The target is an acyl carrier protein from Streptomyces.

Target sequence: MRAEAAATIRAFLARRFPDETVEDGQDIFATGLATSLFTMELVRFVERTFGFEVPDRELQMSSFRSIDAMADLVVRMDTASATG

Starting antibody Fv, numbered sequentially along each chain: VH: QVQLVQSGAEVKKPGASVKVSCKASGYTLSIHGISWVRQAPGQGIEWMGWISRKDGSTNYAQKVQGRVTMTTDRSTSTAYMDLRSLRSDDTAVYYCARSRYYREGSTIFITDVDVWGQGTTVTVSS VL: DVVMTQSPLSLPVTLGQPASISCRSSQSLLDSDGFIDLNWFQQRPGQSPRRLIYKGSLRASGVPDRFSGSGSGTDFTLKISRVEAEDVGFYYCMQLLQLPLTFGGGTKVEIK

This is the structural model for those sequences.
């Protein structure tokens, strides 16, 4: 689950930024790699790919700041469904 | 880990109906859908349709439209496929499979099919 | 409907040698996120299908690195770099661009 999520997100970022090496823990906002328009695209990509709507409490930079953060979001969403 | 466990083999006569169950264990499937496919002996795989675990909405393949009903029971984490007016060419192994999806307007997009049930053999003969 | 054409139908291979399976779609499977909307599945004798590759080229968890997927918008390849005895069975591609989901006709891999 988490490993596939990370791999899929990593592949997406690699396509979008082919001349960059994005580490899994790298803050993509602090380095200027992600703009506000790209952030909306990224949220939609995650929603489409993993089949959930991001709840308002997760529409924050901290949830999308890195590959690791987004992979953790995917796990939280799948785990919440298992427990809810 | 997610497992999909299907009901046992069925033998039916032409004109009868069959209802195959698909029970999820591990995670709930409340935000994902279930696809149903079938594979006739010595033939390829045919998608029959899909149902949302979230809201119960369905999309059926044209070939089986009007003869199939897919339902879910959230309390038992079980999806069902009911195929009516059986014909001999409905003889196949029927699979359920977990399907990640999203919706844009009225259109469903399946983005991954990742976990498969063990299959249910349905034989239709006189 | 998207038509998926798969070749060869039968692929006898020698253990330890590479194998290559082809799949072609009647229209581009490239989506707006830059991925190929294609899965590859393995079905061992007497077993249910198992996902090997998703998004055209990403390996599913637990799948050995000898399996790889590649391709363009309409031409796709599954490669096994060194075939092992456990790789015997049927292989299918499946498009996820649109409903209905459609599959290639399958390729039987067997050890000669």
């Amino acid at each position: 689950m988490r490993a596939e999520a990370a791999a899929t997100i990593r592949a997406f970022l690699a396509r979008r930024f082919p001349d960059e090496t994005v580490e899994d823990g790298q803050d993509i906002f602090a380095t200027g790699l992600a703009t506000s328009l790209f952030t909306m695209e990224l949220v939609r990509f995650v929603e489409r790919t993993f089949g959930f709507e991001v709840p308002d409490r997760e529409l924050q930079m901290s949830s999308f700041r890195s590959i690791d953060a987004m992979a953790d979001l995917v796990v939280r969403m799948d785990t919440a469904s298992a427990t809810g | 880990q997610v497992q999909l466990v299907q009901s046992g083999a069925e033998v039916k006569k032409p004109g009868a109906s069959v209802k195959v169950s698909c029970k999820a264990s591990g995670y709930t499937l409340s935000i994902h859908g279930i696809s149903w496919v079938r594979q006739a002996p010595g033939q390829g795989i045919e998608w029959m349709g899909w149902i949302s675990r979230k809201d119960g909405s369905t999309n059926y393949a044209q070939k089986v439209q009007g003869r199939v009903t897919m339902t879910t029971d959230r309390s038992t984490s079980t999806a069902y496929m009911d195929l009516r007016s059986l014909r001999s060419d409905d003889t196949a192994v029927y699979y359920c499979a977990r399907s990640r999806y999203y919706r844009e307007g009225s259109t469903i997009f399946i983005t991954d099919v990742d976990v498969w049930g063990q299959g249910t053999t349905v034989t239709v003969s006189s | 409907d998207v038509v998926m054409t798969q070749s060869p139908l039968s692929l006898p291979v020698t253990l330890g040698q590479p194998a290559s399976i082809s799949c072609r779609s009647s229209q581009s499977l490239l989506d707006s996120d830059g991925f190929i909307d294609l899965n590859w599945f393995q079905q061992r004798p007497g077993q249910s299908p198992r996902r090997l590759i998703y998004k055209g080229s990403l390996r599913a968890s637990g799948v050995p690195d000898r399996f790889s997927g590649s391709g363009s918008g309409t031409d796709f390849t599954l490669k096994i770099s060194r075939v092992e005895a456990e790789d015997v069975g049927f292989y299918y591609c499946m498009q996820l661009l649109q409903l209905p989901l459609t599959f290639g006709g399958g390729t039987k891999v067997e050890i000669k």

Every structure and binding outcome here is a computed prediction, and none has been measured in an assay.

## Step 1: Light-chain Ser61

Following the substitution of light-chain Ser61 to Phe, the complex shows impaired predicted binding. In CDR-L2, Ser61 packs against target Glu4 and hydrogen-bonds to it through both backbone and side chain. Phe keeps the packing and the backbone bond but has no hydroxyl to offer the carboxylate, which probably explains the loss. The starting sequence remains the working design.

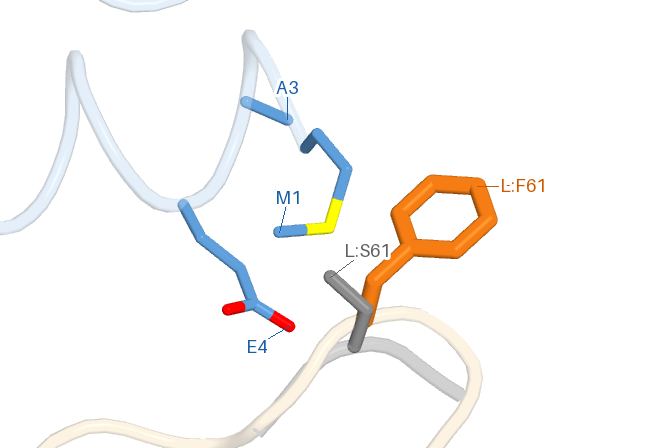
Light-chain Ser61 to Phe near target Met1, Ala3 and Glu4, with the old side chain gray, the new one orange and target residues blue. In every panel, a dashed line is a polar contact in that particular model; the discussion ignores those that don't recur across predictions.

## Step 2: Heavy-chain His32 and Glu104, light-chain Asp33

Judged against the working design, a variant with heavy-chain His32 to Lys, heavy-chain Glu104 to Asp and light-chain Asp33 to Tyr has a firmer predicted hold on the target.

In CDR-L1, Tyr33 gives up the salt bridge to target Arg48 but still packs against target Phe12 and Phe45, plausibly better neighbors for a ring than for a carboxylate. Asp104 in CDR-H3 takes over the bridge, where Glu had no steady contact. Lys32, like His, only grazes the target, while heavy-chain Ser30 gains a hydrogen bond to the backbone of target Asp78. The credit cannot be divided, and all three substitutions carry forward.

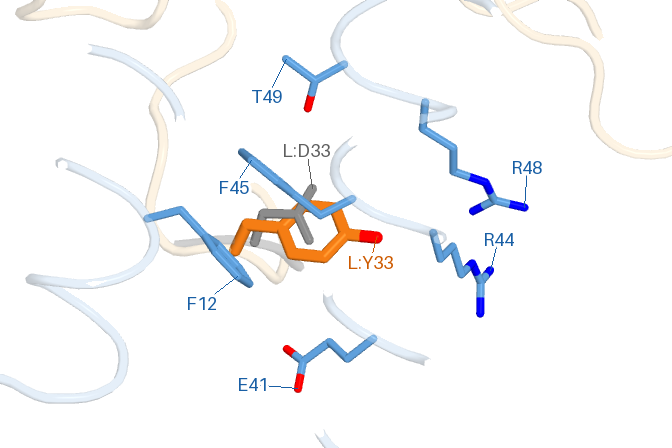
Light-chain Asp33 to Tyr, with target Phe12, Glu41, Phe45 and Arg48.

## Step 3: Heavy-chain Ile31 and Arg100

With heavy-chain Ile31 to Leu and Arg100 to Asn introduced, predicted affinity rises. Ile31 in CDR-H1 has no steady contact in the working design, whereas Leu packs along the target's Gly51, Phe52 and Glu53 loop and forms a backbone-to-backbone hydrogen bond with Gly51.

In CDR-H3, Asn100 still packs on target Phe50, but trades Arg's salt bridge to Asp78 and bond to the Phe50 backbone for a bond to the Thr49 backbone. Heavy-chain Thr111 gains a hydrogen bond to the backbone of target Arg48, and the Ser30 bond disappears. A closer fit to this stretch may outweigh the lost charge pair. Both substitutions are kept.

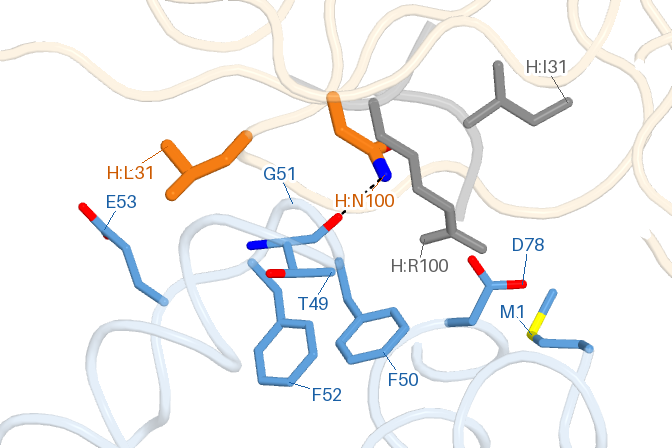
Heavy-chain Arg100 to Asn and Ile31 to Leu, with target Thr49 through Glu53 and Asp78.

## Step 4: Heavy-chain Leu29 and Tyr102, light-chain Ala60

For the variant with heavy-chain Leu29 to Phe, heavy-chain Tyr102 to Ile and light-chain Ala60 to Pro, predicted affinity decreases sharply. Beforehand, Leu29 nestles among target Gly51, Phe52, Met77 and Asp78, Tyr102 lies against target Arg48, and Ala60 just brushes target Glu4. The variant cannot be placed reliably on the target, so there are no new contacts to show which change is responsible. None is kept.

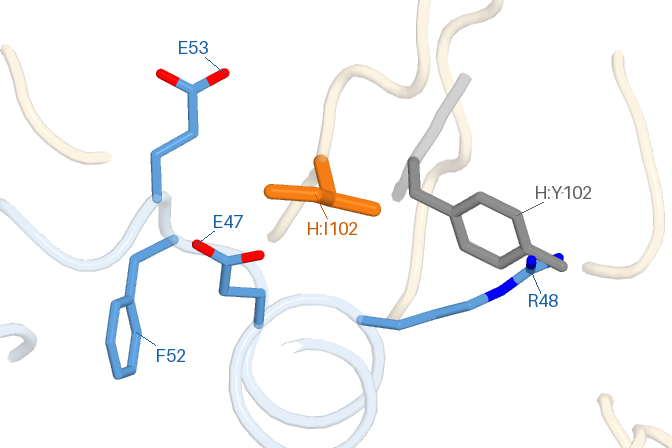
Heavy-chain Tyr102 to Ile, with target Glu47, Arg48, Phe52 and Glu53.

## Step 5: Heavy-chain Tyr27

Following heavy-chain Tyr27 to Trp, predicted binding is essentially unchanged. Tyr27 in CDR-H1 packs on target Asp78, Ser81 and Ala82 and hydrogen-bonds to the Ala82 backbone, while Trp only skims Asp78. Losing so much at no clear cost suggests that these contacts near the target's C-terminus contribute little. Tyr stays.

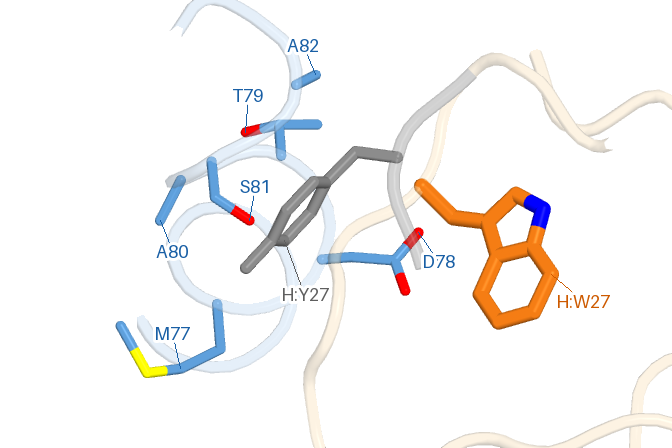
Heavy-chain Tyr27 to Trp, beside target Met77 through Ala82.

## Step 6: Heavy-chain Tyr27, light-chain Tyr33 and Ala60

Combining heavy-chain Tyr27 to Ser, light-chain Tyr33 to Leu and light-chain Ala60 to His gives a much looser predicted hold than the working design's. Locally, little looks amiss: Ser27 replaces Tyr's contacts with a hydrogen bond to target Asp78, Leu33 still meets target Phe12 and Phe45, and His60 packs and hydrogen-bonds with target Glu4.

However, light-chain Phe35, Tyr54 and Lys55 lose their packing on target Ala11, Glu4 and Thr8, respectively. The light chain may sit less well on this helix, though no single substitution can be blamed. All three are dropped.

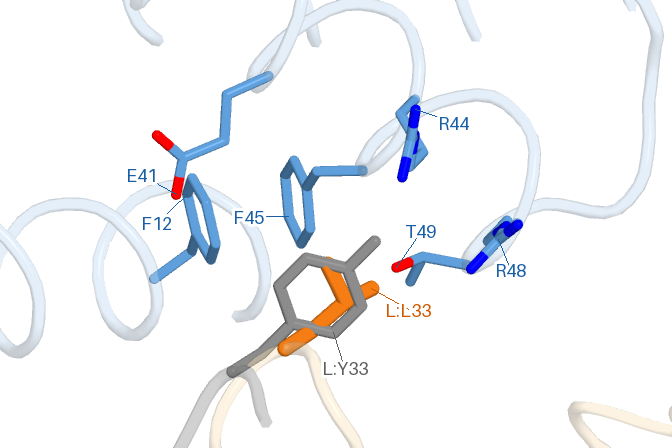
Light-chain Tyr33 to Leu, with target Phe12, Glu41, Phe45 and Arg48.

## Step 7: Heavy-chain Asn100

With heavy-chain Asn100 to Arg introduced, predicted affinity falls. This reversal restores the salt bridge to target Asp78 and the bond to the target's Phe50 backbone. But the Thr49 bond goes, heavy-chain Thr111 lets go of the target's Arg48 backbone, and heavy-chain Asp112 ends up near the like-charged target Glu4. The long side chain seems to gain its salt bridge at the expense of the surrounding loop's fit. Asn is retained.

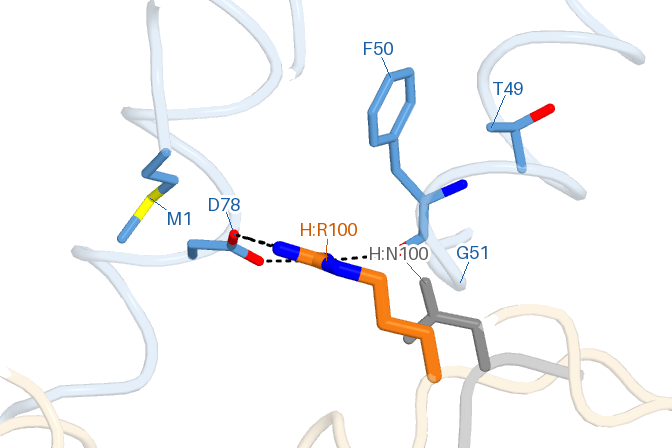
Heavy-chain Asn100 to Arg, with target Thr49, Phe50, Gly51 and Asp78.

## Step 8: Light-chain Tyr54 and Lys55

The variant carrying light-chain Tyr54 to Arg and Lys55 to Leu has greatly decreased predicted affinity. At framework position 54, Arg keeps Tyr's packing on target Glu4 and hydrogen bond to target Thr8, but loses the bond to the Glu4 backbone. Lys55 in CDR-L2 rests on Thr8, which Leu hardly reaches.

Around target Arg48, heavy-chain Tyr102 gains a hydrogen bond and light-chain Tyr33 gains packing, while heavy-chain Thr111 loses its bond. Those gains apparently cannot offset the losses, and neither substitution is kept.

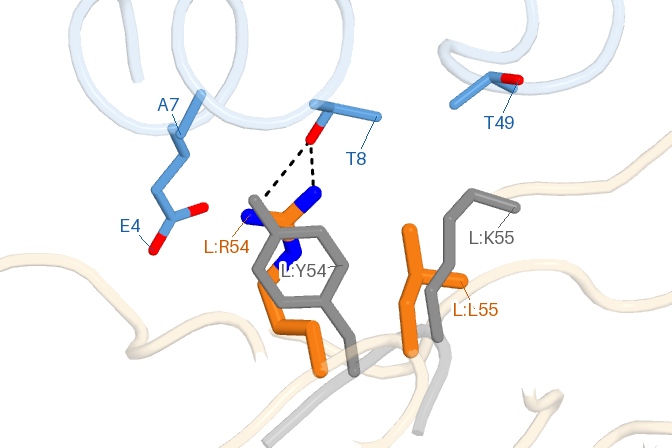
Light-chain Tyr54 to Arg and Lys55 to Leu, with target Glu4, Ala7, Thr8 and Thr49.

## Step 9: Heavy-chain Asn100

Following heavy-chain Asn100 to Thr, the complex shows improved predicted binding. Thr gives up the hydrogen bond to the backbone of target Thr49 and simply packs on target Phe50. Elsewhere, the backbone of heavy-chain Thr28 gains a bond to target Ser81.

Thr now ranks above Asn, and Asn above Arg. This suggests that a compact, uncharged side chain against the phenyl ring matters more here than polar contacts do. Thr100 joins the working design.

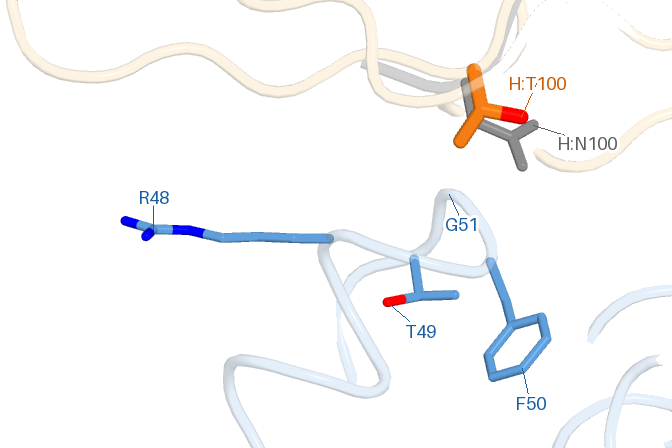
Heavy-chain Asn100 to Thr, beside target Arg48 through Gly51.

## Step 10: Light-chain Lys55

Compared with the working design, the light-chain Lys55 to Glu variant has a far looser predicted hold. Lys packs on target Thr8, but with Glu no dependable bound arrangement emerges. A shorter, negative side chain could lose that packing and be unwelcome on a helix that also carries target Glu4, though there are no contacts to confirm this. Lys stays.

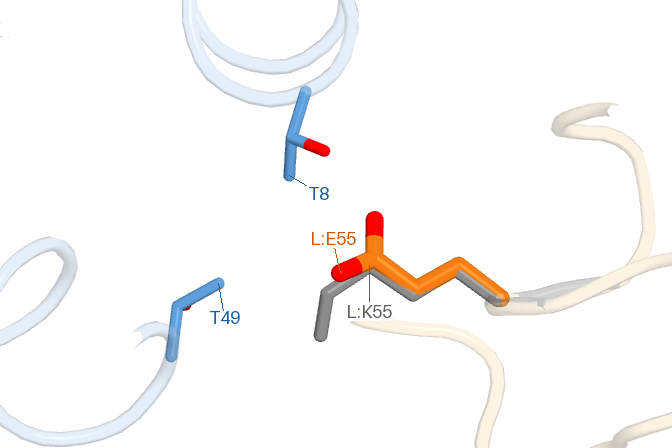
Light-chain Lys55 to Glu, laid onto the earlier design's pose, with target Thr8 and Thr49.

## Step 11: Heavy-chain Leu29, light-chain Ser32 and Tyr33

With heavy-chain Leu29 to Phe, light-chain Ser32 to Asn and light-chain Tyr33 to His introduced, predicted affinity holds about steady. Phe29 keeps Leu's contacts with target Phe52, Met77 and Asp78 and also reaches Met1 and Gly51. His33 still packs on target Phe12 and Glu41 and adds a hydrogen bond to Glu41, but leaves target Phe45, which light-chain Lys55 now touches. Neither residue at position 32 makes steady contact.

Meanwhile, heavy-chain Thr28 loses its bond, and heavy-chain Thr100 and light-chain Ser61 lose packing. Gains and losses may cancel, and the working design is unchanged.

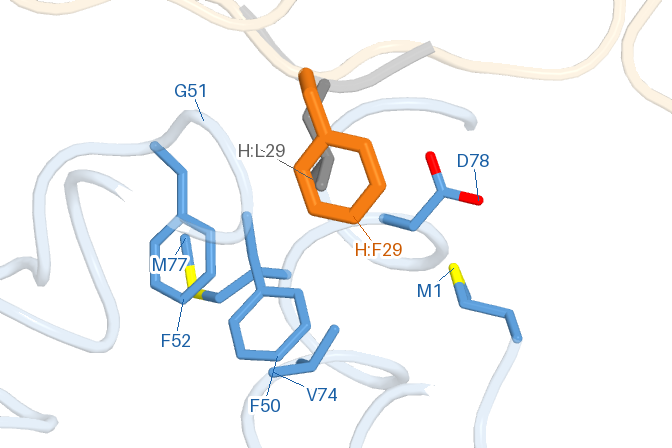
Heavy-chain Leu29 to Phe, with target Met1, Gly51, Phe52, Met77 and Asp78.

## Step 12: Heavy-chain Tyr102

The heavy-chain Tyr102 to Leu variant's predicted affinity decreases steeply. Both residues pack on target Arg48, but only an aromatic ring can offer a cation–π interaction to its guanidinium group. Heavy-chain Thr111 also loses its bond to the Arg48 backbone, and light-chain Tyr54 stops packing on target Thr8. The ring may therefore help seat the wider interface, which would also fit the result with Ile in step 4. Tyr is retained.

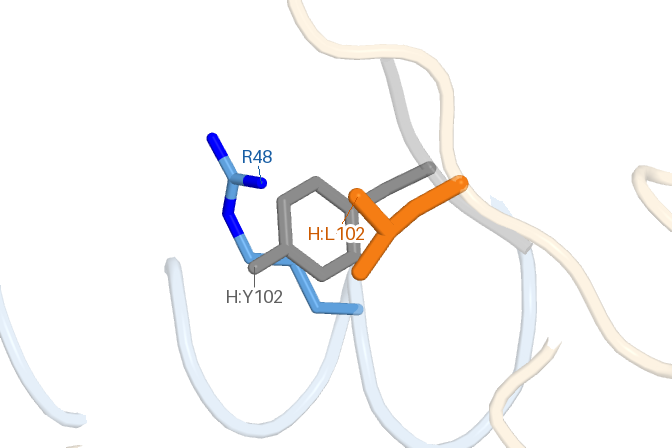
Heavy-chain Tyr102 to Leu, beside target Arg48.

## Step 13: Heavy-chain Tyr27 and Thr111

Following heavy-chain Tyr27 to Trp and Thr111 to Tyr, predicted binding is impaired. Trp27 loses Tyr's packing on target Ala82, and neighboring Thr28 loses its bond to target Ser81. Tyr111 packs on target Arg48 in place of Thr's hydrogen bond to that residue's backbone. Because Trp27 alone is neutral in step 5, position 111 is the likelier cause, although the background has since changed. Neither substitution carries forward.

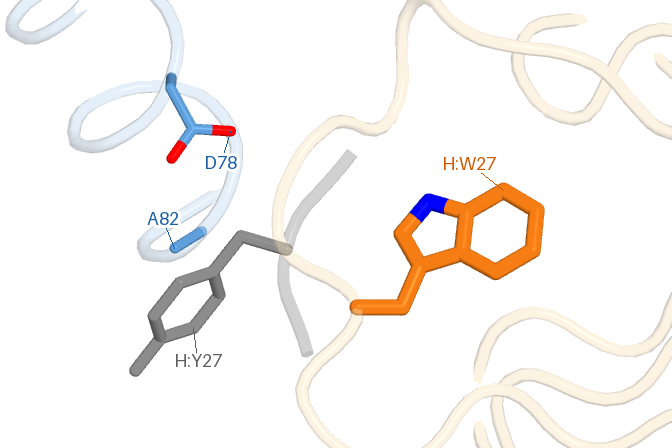
Heavy-chain Tyr27 to Trp, with target Asp78 and Ala82.

## Step 14: Light-chain Phe35

Judged against the working design, the light-chain Phe35 to Trp variant's predicted hold is much looser. Phe35 in CDR-L1 sits among target Ala11, Phe12, Arg15 and Phe45. Trp touches all of these and Thr8 too, yet the larger ring appears to crowd its neighbors. Light-chain Tyr33 loses target Phe12 and picks up Arg48, light-chain Tyr54 stops packing on Thr8, and heavy-chain Lys54 loses its salt bridge to target Glu53. Phe stays.

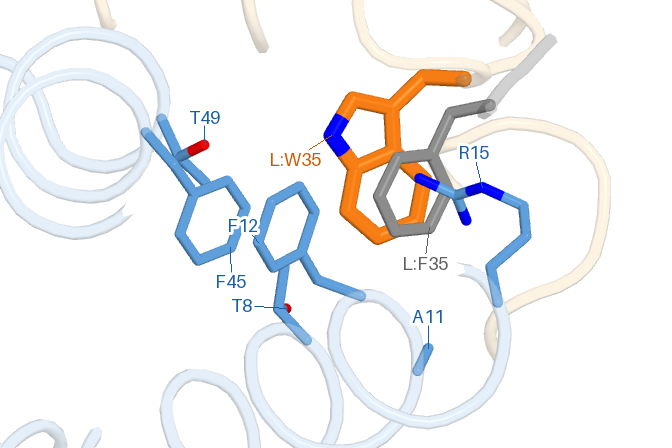
Light-chain Phe35 to Trp, with target Thr8, Ala11, Phe12, Arg15 and Phe45.

## Step 15: Light-chain Ala60

With light-chain Ala60 to Ser introduced, predicted affinity holds roughly level. Both small side chains only brush target Glu4, and the added hydroxyl finds no bonding partner on the target. The working design keeps Ala.

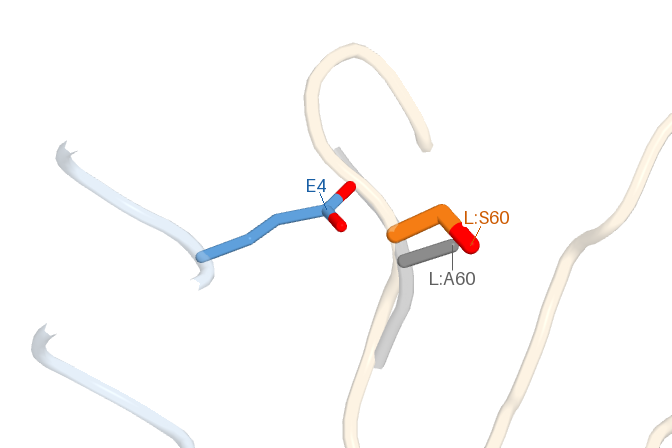
Light-chain Ala60 to Ser, beside target Glu4.

## The resulting design

The best design overall is the one from step 9. It has a confidently modelled interface and is predicted to bind far better than the start. It carries heavy-chain Ile31 to Leu, His32 to Lys, Arg100 to Thr and Glu104 to Asp, plus light-chain Asp33 to Tyr.

Final sequence: VH: QVQLVQSGAEVKKPGASVKVSCKASGYTLSLKGISWVRQAPGQGIEWMGWISRKDGSTNYAQKVQGRVTMTTDRSTSTAYMDLRSLRSDDTAVYYCARSTYYRDGSTIFITDVDVWGQGTTVTVSS VL: DVVMTQSPLSLPVTLGQPASISCRSSQSLLDSYGFIDLNWFQQRPGQSPRRLIYKGSLRASGVPDRFSGSGSGTDFTLKISRVEAEDVGFYYCMQLLQLPLTFGGGTKVEIK

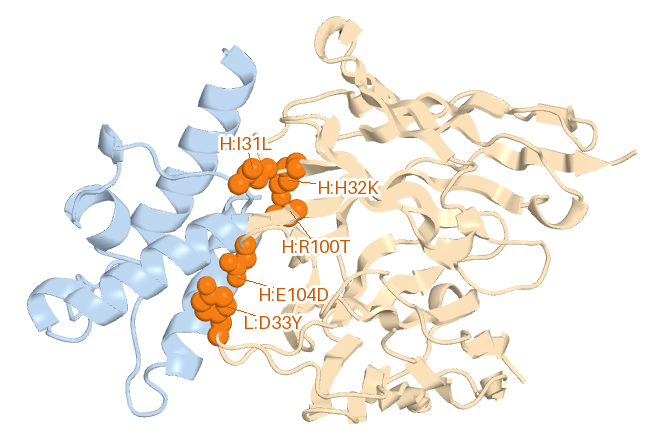
The whole final complex, with the target pale blue, the binder pale orange and the side chains that differ from the start as orange spheres.

## What this target wants

On the target's first helix, the predictions favor hydrogen-bonding side chains facing Glu4 and Thr8, as supplied by light-chain Tyr54 and Ser61. Light-chain Arg51 pairs with Glu4, and Lys55 and Leu58 pack on Thr8. The patch around target Phe12 and Phe45 suits aromatic rings of moderate size: light-chain Phe35 and probably Tyr33.

At target Arg48, they favor an aromatic heavy-chain Tyr102 and a small hydroxyl side chain at 111 that bonds to the backbone. Target Phe50 prefers compact, uncharged heavy-chain Thr100. The loop from target Gly51 to Glu53 is met by hydrophobic heavy-chain Leu29 and Leu31 and positively charged Lys54.

The predictions disfavor Trp at light-chain 35, Glu at light-chain 55, Phe at light-chain 61, Arg at heavy-chain 100 and an aliphatic residue at heavy-chain 102. An added salt bridge or a larger ring tends not to pay when it unsettles neighboring contacts.